Client: What chemical problem does this site on the tail terminator pose for a nanobody?

Consultant: It combines a strand, whose backbone offers hydrogen bonds, with a helix bearing both greasy and polar side chains. A binder must cover the greasy ones without stranding the polar ones. Every structure, gain, loss and tie here is a computational estimate, not a measurement.

Client: The target is: MIYQAQYEITDQDLPVSTLKPEAIQRFTEDVLQLGMVINGPVEDPTLIDFDGIPWLQIRAEVRDAGQLLGSVGARA

The starting nanobody, numbered sequentially like the target, is: QVQLVESGGGLVQAGGSLRLSCAASGSISSINDMGWYRQAPGKQRELVAAIFSYGGLLYADSVKGRFTLSRDNAKNTVYLQMNSLKPEDTAVYYCNVLSDGGYWGQGTQVTVSS

In silico complex, binder last:
């Protein structure tokens, strides 16, 4: 399964080199909350614009975490 | 307990648009992390889109660019705007909380004809 996530850039004074690792960490945590894990390399985050607001977009293949693969036990 | 009620489904032609609503009822401390799921006949329920309290938005690759999540915190409501609908989007759509003891409602049927 391939998912894309978008994270608003709220501190535009920070360089992209700082923001990208933070967004990847957030994506990793968010997919774990959903009971999934990243399955392969994460694509380099891209800068996108929605209605004049900058966002970082992250795209990766994910899979179900299965039982006990470090999942947080997310419930649907 | 938290109860979520889906609405806004219907029959629409391919290329059309629908807006789904997910309204919370009952006693809740926070509706910060919400997701929309869908289940087509004979398939497992799949996550379509999620909105996180920290501002993150997550979409299945198959709906990215066509579906848009938004929320109205004053109304405890999350919306799924669905544009450029395709027959493969035909399913029952459900909303649920992501990190709380949520439960599945009856859903709202979306049917996209070619």
């Amino acid at each position: 399964m391939i998912y894309q996530a978008q994270y608003e850039i709220t501190d535009q004074d920070l360089p992209v080199s700082t923001l990208k690792p933070e967004a990847i960490q957030r994506f990793t945590e968010d997919v774990l909350q959903l009971g999934m894990v990243i399955n392969g390399p994460v694509e380099d985050p891209t800068l996108i614009d929605f209605d004049g607001i900058p966002w970082l977009q992250i795209r990766a293949e994910v899979r179900d975490a299965g039982q006990l693969l470090g999942s947080v036990g997310a419930r649907a | 307990q938290v109860q979520l009620v889906e609405s806004g489904g219907g029959l629409v032609q391919a290329g059309g648009s629908l807006r789904l609503s997910c309204a919370a009822s009952g006693s809740i401390s926070s509706i910060n992390d919400m997701g929309w799921y869908r289940q087509a006949p004979g398939k497992q329920r799949e996550l379509v889109a999620a909105i996180f309290s920290y501002g993150g938005l997550l979409y299945a690759d198959s709906v990215k660019g066509r579906f848009t999540l938004s929320r109205d915190n004053a109304k405890n409501t999350v919306y799924l705007q669905m544009n450029s609908l395709k027959p493969e989007d035909t399913a029952v759509y459900y909303c649920n909380v992501l990190s709380d003891g949520g439960y599945w409602g009856q859903g709202t049927q979306v049917t996209v004809s070619s």

The first step makes F52G, L57T and D100F in the nanobody. What do these residues touch?

Consultant: F52 rests on target helix residues D30 and L34. L57 pairs backbones with target Q6 and touches W55, while D100 has no steady partner. The variant is far inferior by the score, with no reliable pose. Losing the aromatic ring may uncover the helix.

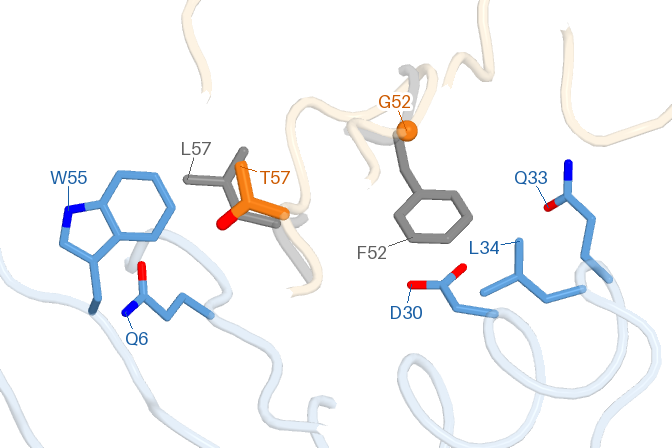
L57T and F52G, overlaid on the parent pose near target Q6, D30 and L34, with old side chains gray, new ones orange and target residues blue. Only one of the repeated predictions is pictured each time, with dashes for its possible hydrogen bonds; the discussion ignores those that don't recur across predictions.

Client: What about L57P with Y59M?

Consultant: These CDR2 residues pair backbones with target Q6 and Q4, respectively. The change is predicted to be very harmful, and the pose becomes uncertain. Proline lacks an amide hydrogen and could disrupt the pairing.

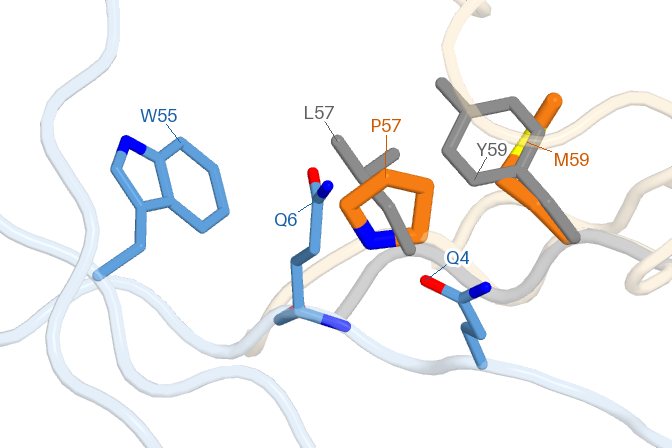
L57P and Y59M, overlaid on the parent pose near target Q4 and Q6.

Client: And L58P with G102D?

Consultant: L58 sits against target Y3, A5 and L34; G102, in CDR3, has no lasting contact. The pair is predicted to impair binding severely. No convincing complex emerges, perhaps because proline distorts the pairing strand.

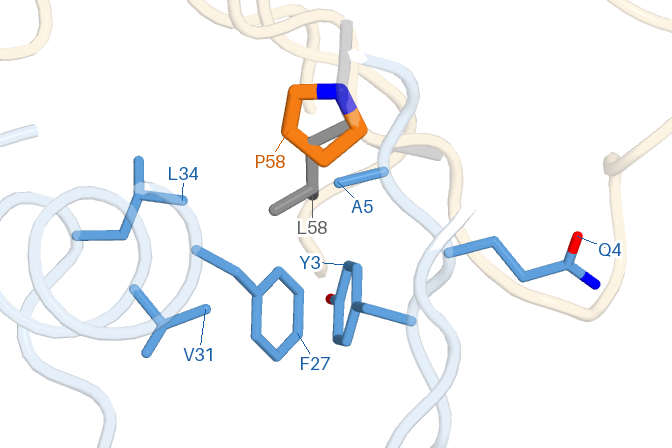
L58P, overlaid on the parent pose near target Y3, A5 and L34.

Client: Next come F52G, Y54R and L57K.

Consultant: F52 and Y54 cover the target helix, Y54 at R26, while L57 meets Q6 and W55. This is inferior by the score and has no dependable pose. Arginine beside target R26 might add repulsion.

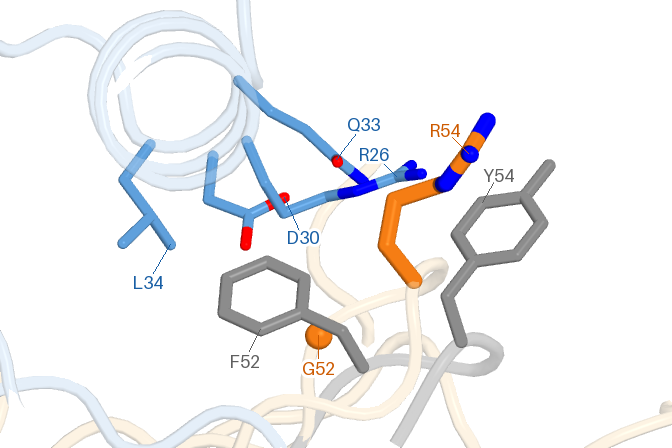
Y54R and F52G, overlaid on the parent pose near target R26, D30 and L34.

Client: Suppose F52G and Y54R come with L57M?

Consultant: The same contacts are at stake, and the step is predicted to be very harmful. Placement is again uncertain, so an uncharged residue at 57 does not make up for replacing both rings.

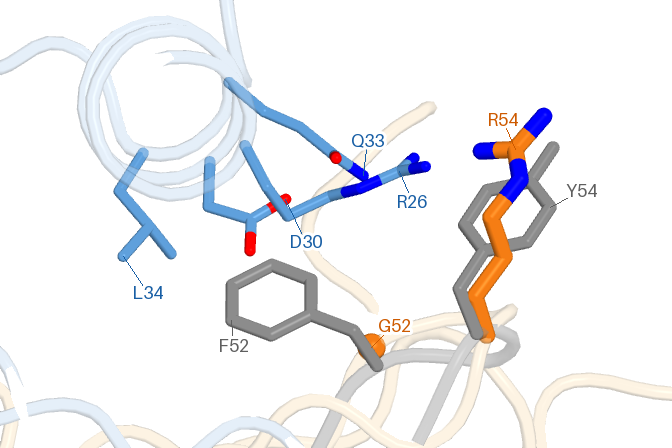
Y54R and F52G, overlaid on the parent pose beside target R26, D30 and Q33.

Client: How about F52G, G56S and L57K?

Consultant: G56 only grazes target Q6 and Y7, between the helix contact of F52 and the strand contact of L57. The result is far inferior by the score, without a trustworthy pose. F52G is a recurring suspect, though never tested alone.

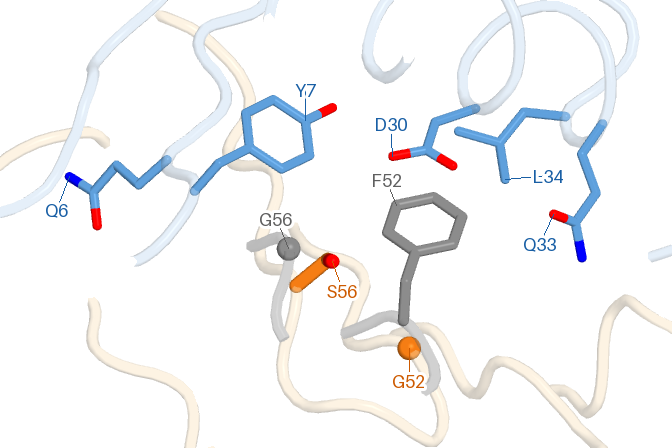
G56S and F52G, overlaid on the parent pose near target Y7, D30 and L34.

Client: And G56S, L57I and L58A?

Consultant: This stretch follows the target strand, with L58 reaching Y3, A5 and L34. The set is predicted to impair binding, and the pose is unsettled. Alanine may be too small to fill the space between strand and helix.

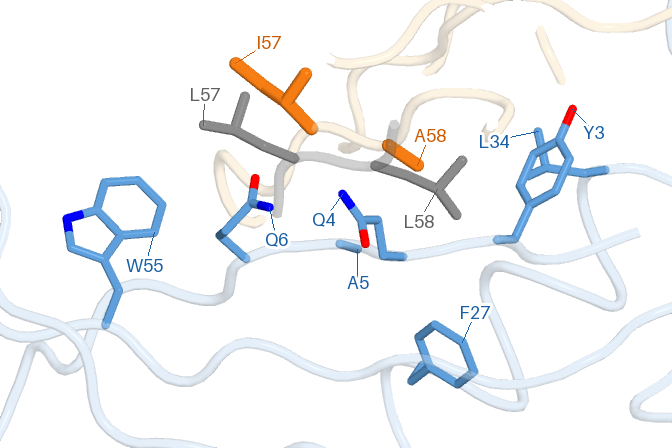
L58A and L57I near target Y3, A5, Q6 and L34.

Client: What does L58I do alone?

Consultant: It reshapes that same contact with target Y3, A5 and L34, and is predicted to improve binding. Isoleucine keeps Y3 and A5 but leaves L34, while binder Y54 gains a hydrogen bond to target D30. Its branched shape may suit the strand better. This becomes the parent sequence.

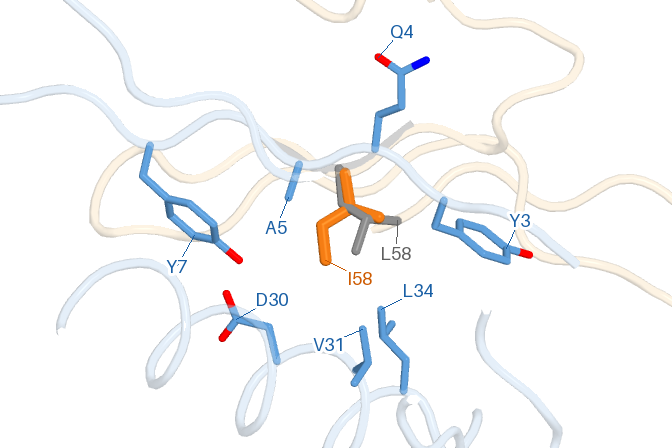
L58I near target Y3, A5, D30 and L34.

Client: Then G56T with I58M?

Consultant: G56 skims target Q6 and Y7; I58 lies on Y3 and A5. The pair is predicted to be harmless but no better, so the parent stays. T56 meets Y7 and M58 additionally reaches F27, V31 and L34, but binder L57 loses its backbone bond to Q6. These effects may cancel.

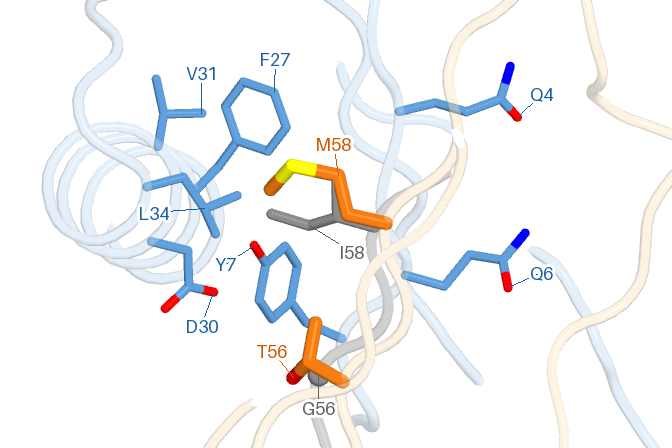
I58M and G56T near target Y7, F27, V31 and L34.

Client: And G56T with D100S?

Consultant: G56 is as before, and D100 brushes target V72. This variant is superior by the score, and both mutations carry forward. T56 leans on Y7, while S100 has no steady contact. Binder A50, F52 and I58 gain target L34, Q33 and D30, respectively, although the L57 bond to Q6 and the I58 contact with A5 disappear. Closer helix packing may explain the gain, but neither mutation is isolated.

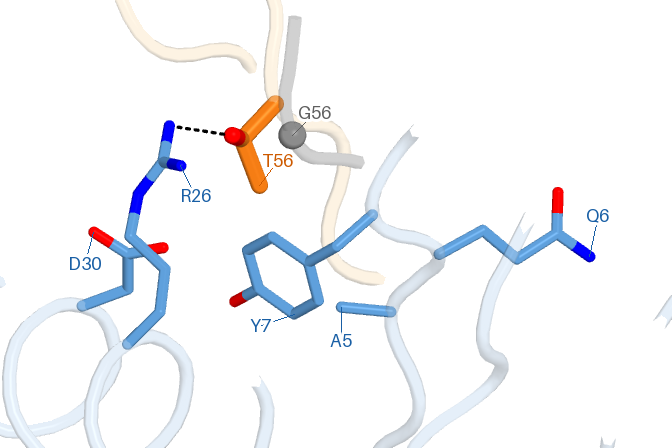
G56T near target Q6, Y7 and D30.

Client: What of F52S and I58G?

Consultant: F52 now covers target D30, Q33 and L34, and I58 touches Y3 and D30. Shrinking both is predicted to be very harmful. No reliable pose remains, probably because so much hydrophobic bulk is gone.

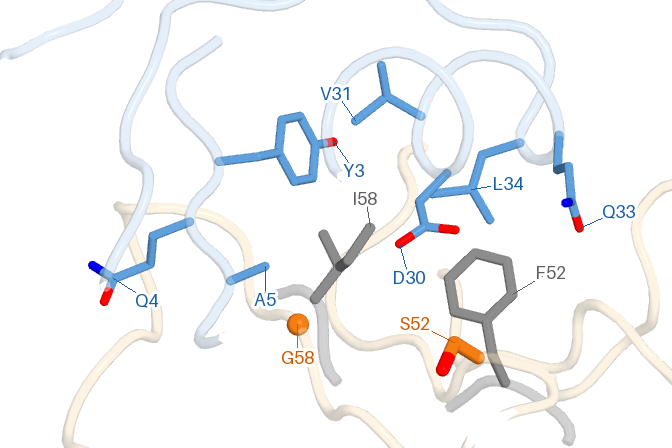
I58G and F52S, overlaid on the parent pose near target Y3, D30 and L34.

Client: Consider T56S, L57T and I58S.

Consultant: T56 contacts target Y7, L57 only skirts Q4 through Q6, and I58 meets Y3 and D30. The trio is far inferior by the score and cannot be placed confidently. Small hydroxyl side chains are presumably poor cover for the target's tyrosines.

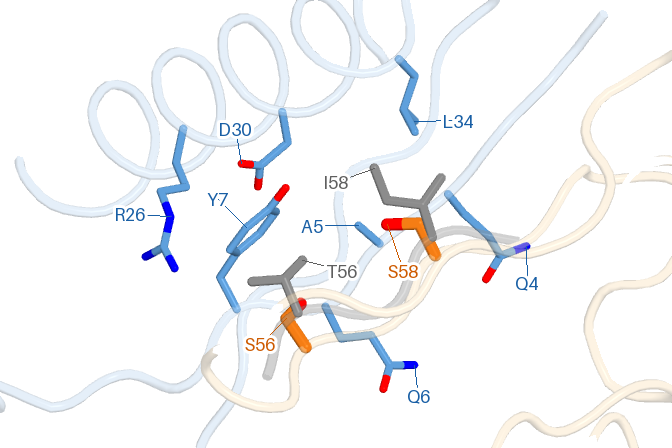
I58S and T56S, overlaid on the parent pose near target Y7, D30 and L34.

Client: And L57M with Y59N?

Consultant: L57 is marginal, while Y59 pairs backbones with target Q4. The variant is level by the score and is not kept. M57 stays marginal and N59 retains the bond, suggesting that the backbone matters most there. Binder L47, I58 and L98 gain target M36, V31 and Q33, respectively, without net benefit.

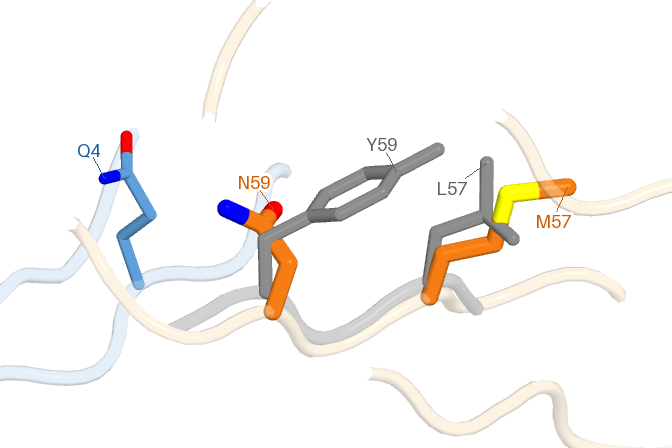
Y59N and L57M near target Q4.

Client: What about Y54H, L57Q and L98F?

Consultant: Y54 touches target R26 and hydrogen-bonds to D30, L57 skirts the strand, and L98, in CDR3, contacts L34. Together they are predicted to be helpful, giving a new parent sequence. H54 keeps the D30 bond, Q57 stays peripheral, F98 covers Q33 and L34, and binder L47 reaches target M36. The larger ring at 98 may contribute, but the credit cannot be divided.

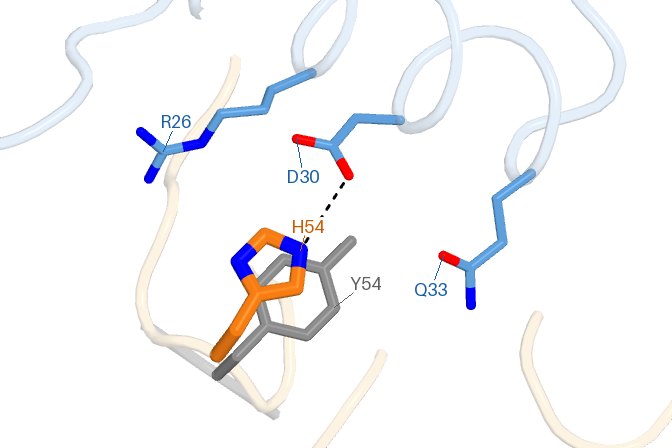
Y54H near target R26, D30 and Q33.

Client: Next are D33S, A50V and H54Y.

Consultant: Binder D33, in CDR1, only brushes target Q33; A50 touches L34, and H54 bonds to D30. This step is predicted to improve binding and is carried forward. The restored Y54 bonds to both D30 and Q33, V50 keeps L34, and S33 has no steady partner. F98 loses its contacts, so the gain may reflect tyrosine's reach, valine's bulk or the removal of charge near target D30.

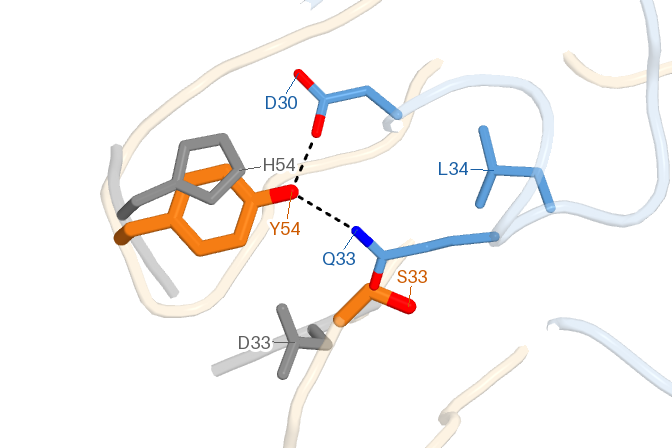
H54Y and D33S near target D30, Q33 and L34.

Client: And N32H, Y54S and T56I?

Consultant: N32 bonds to target Q33, Y54 to D30 and Q33, and T56 touches Y7. The combination is predicted to impair binding greatly, leaving no dependable pose. Serine is probably too short to bridge the helix residues, though the other mutations may share the blame.

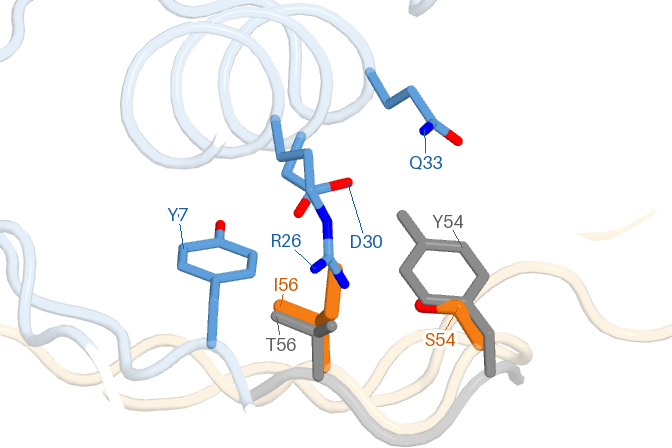
T56I and Y54S, overlaid on the parent pose near target Y7, D30 and Q33.

Client: Which design is best overall?

Consultant: The parent sequence carrying D33S, A50V, G56T, L57Q, L58I, L98F and D100S. It is far superior to the start by the score, with a confidently predicted interface.

Its sequence is: QVQLVESGGGLVQAGGSLRLSCAASGSISSINSMGWYRQAPGKQRELVAVIFSYGTQIYADSVKGRFTLSRDNAKNTVYLQMNSLKPEDTAVYYCNVFSSGGYWGQGTQVTVSS

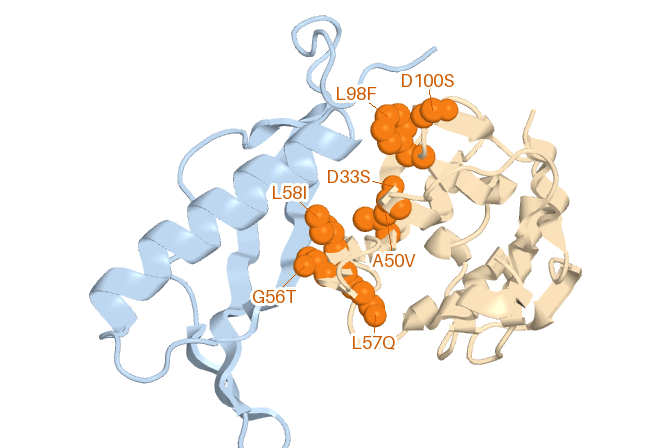
The final complex, with the target pale blue, the binder pale orange and side chains that differ from the start as orange spheres.

Client: So what does this target want?

Consultant: Along the strand, the predictions favor backbone bonds from binder L47, Y59 and D61 to target Y3, Q4 and I2, plus a salt bridge from D61 to target R59. Those framework residues are never varied here.

On the helix, they favor binder F52 and V50 over target L34, with N32 and Y54 bonding to Q33 and Y54 also to D30. Binder position 58 suits a sizeable hydrophobic residue, preferably isoleucine, and T56 covers target Y7. Position 57 tolerates leucine, methionine or glutamine.

They disfavor proline at 57 or 58, small residues at 52 or 58, and arginine or serine at 54, although each warning rests on combined mutations.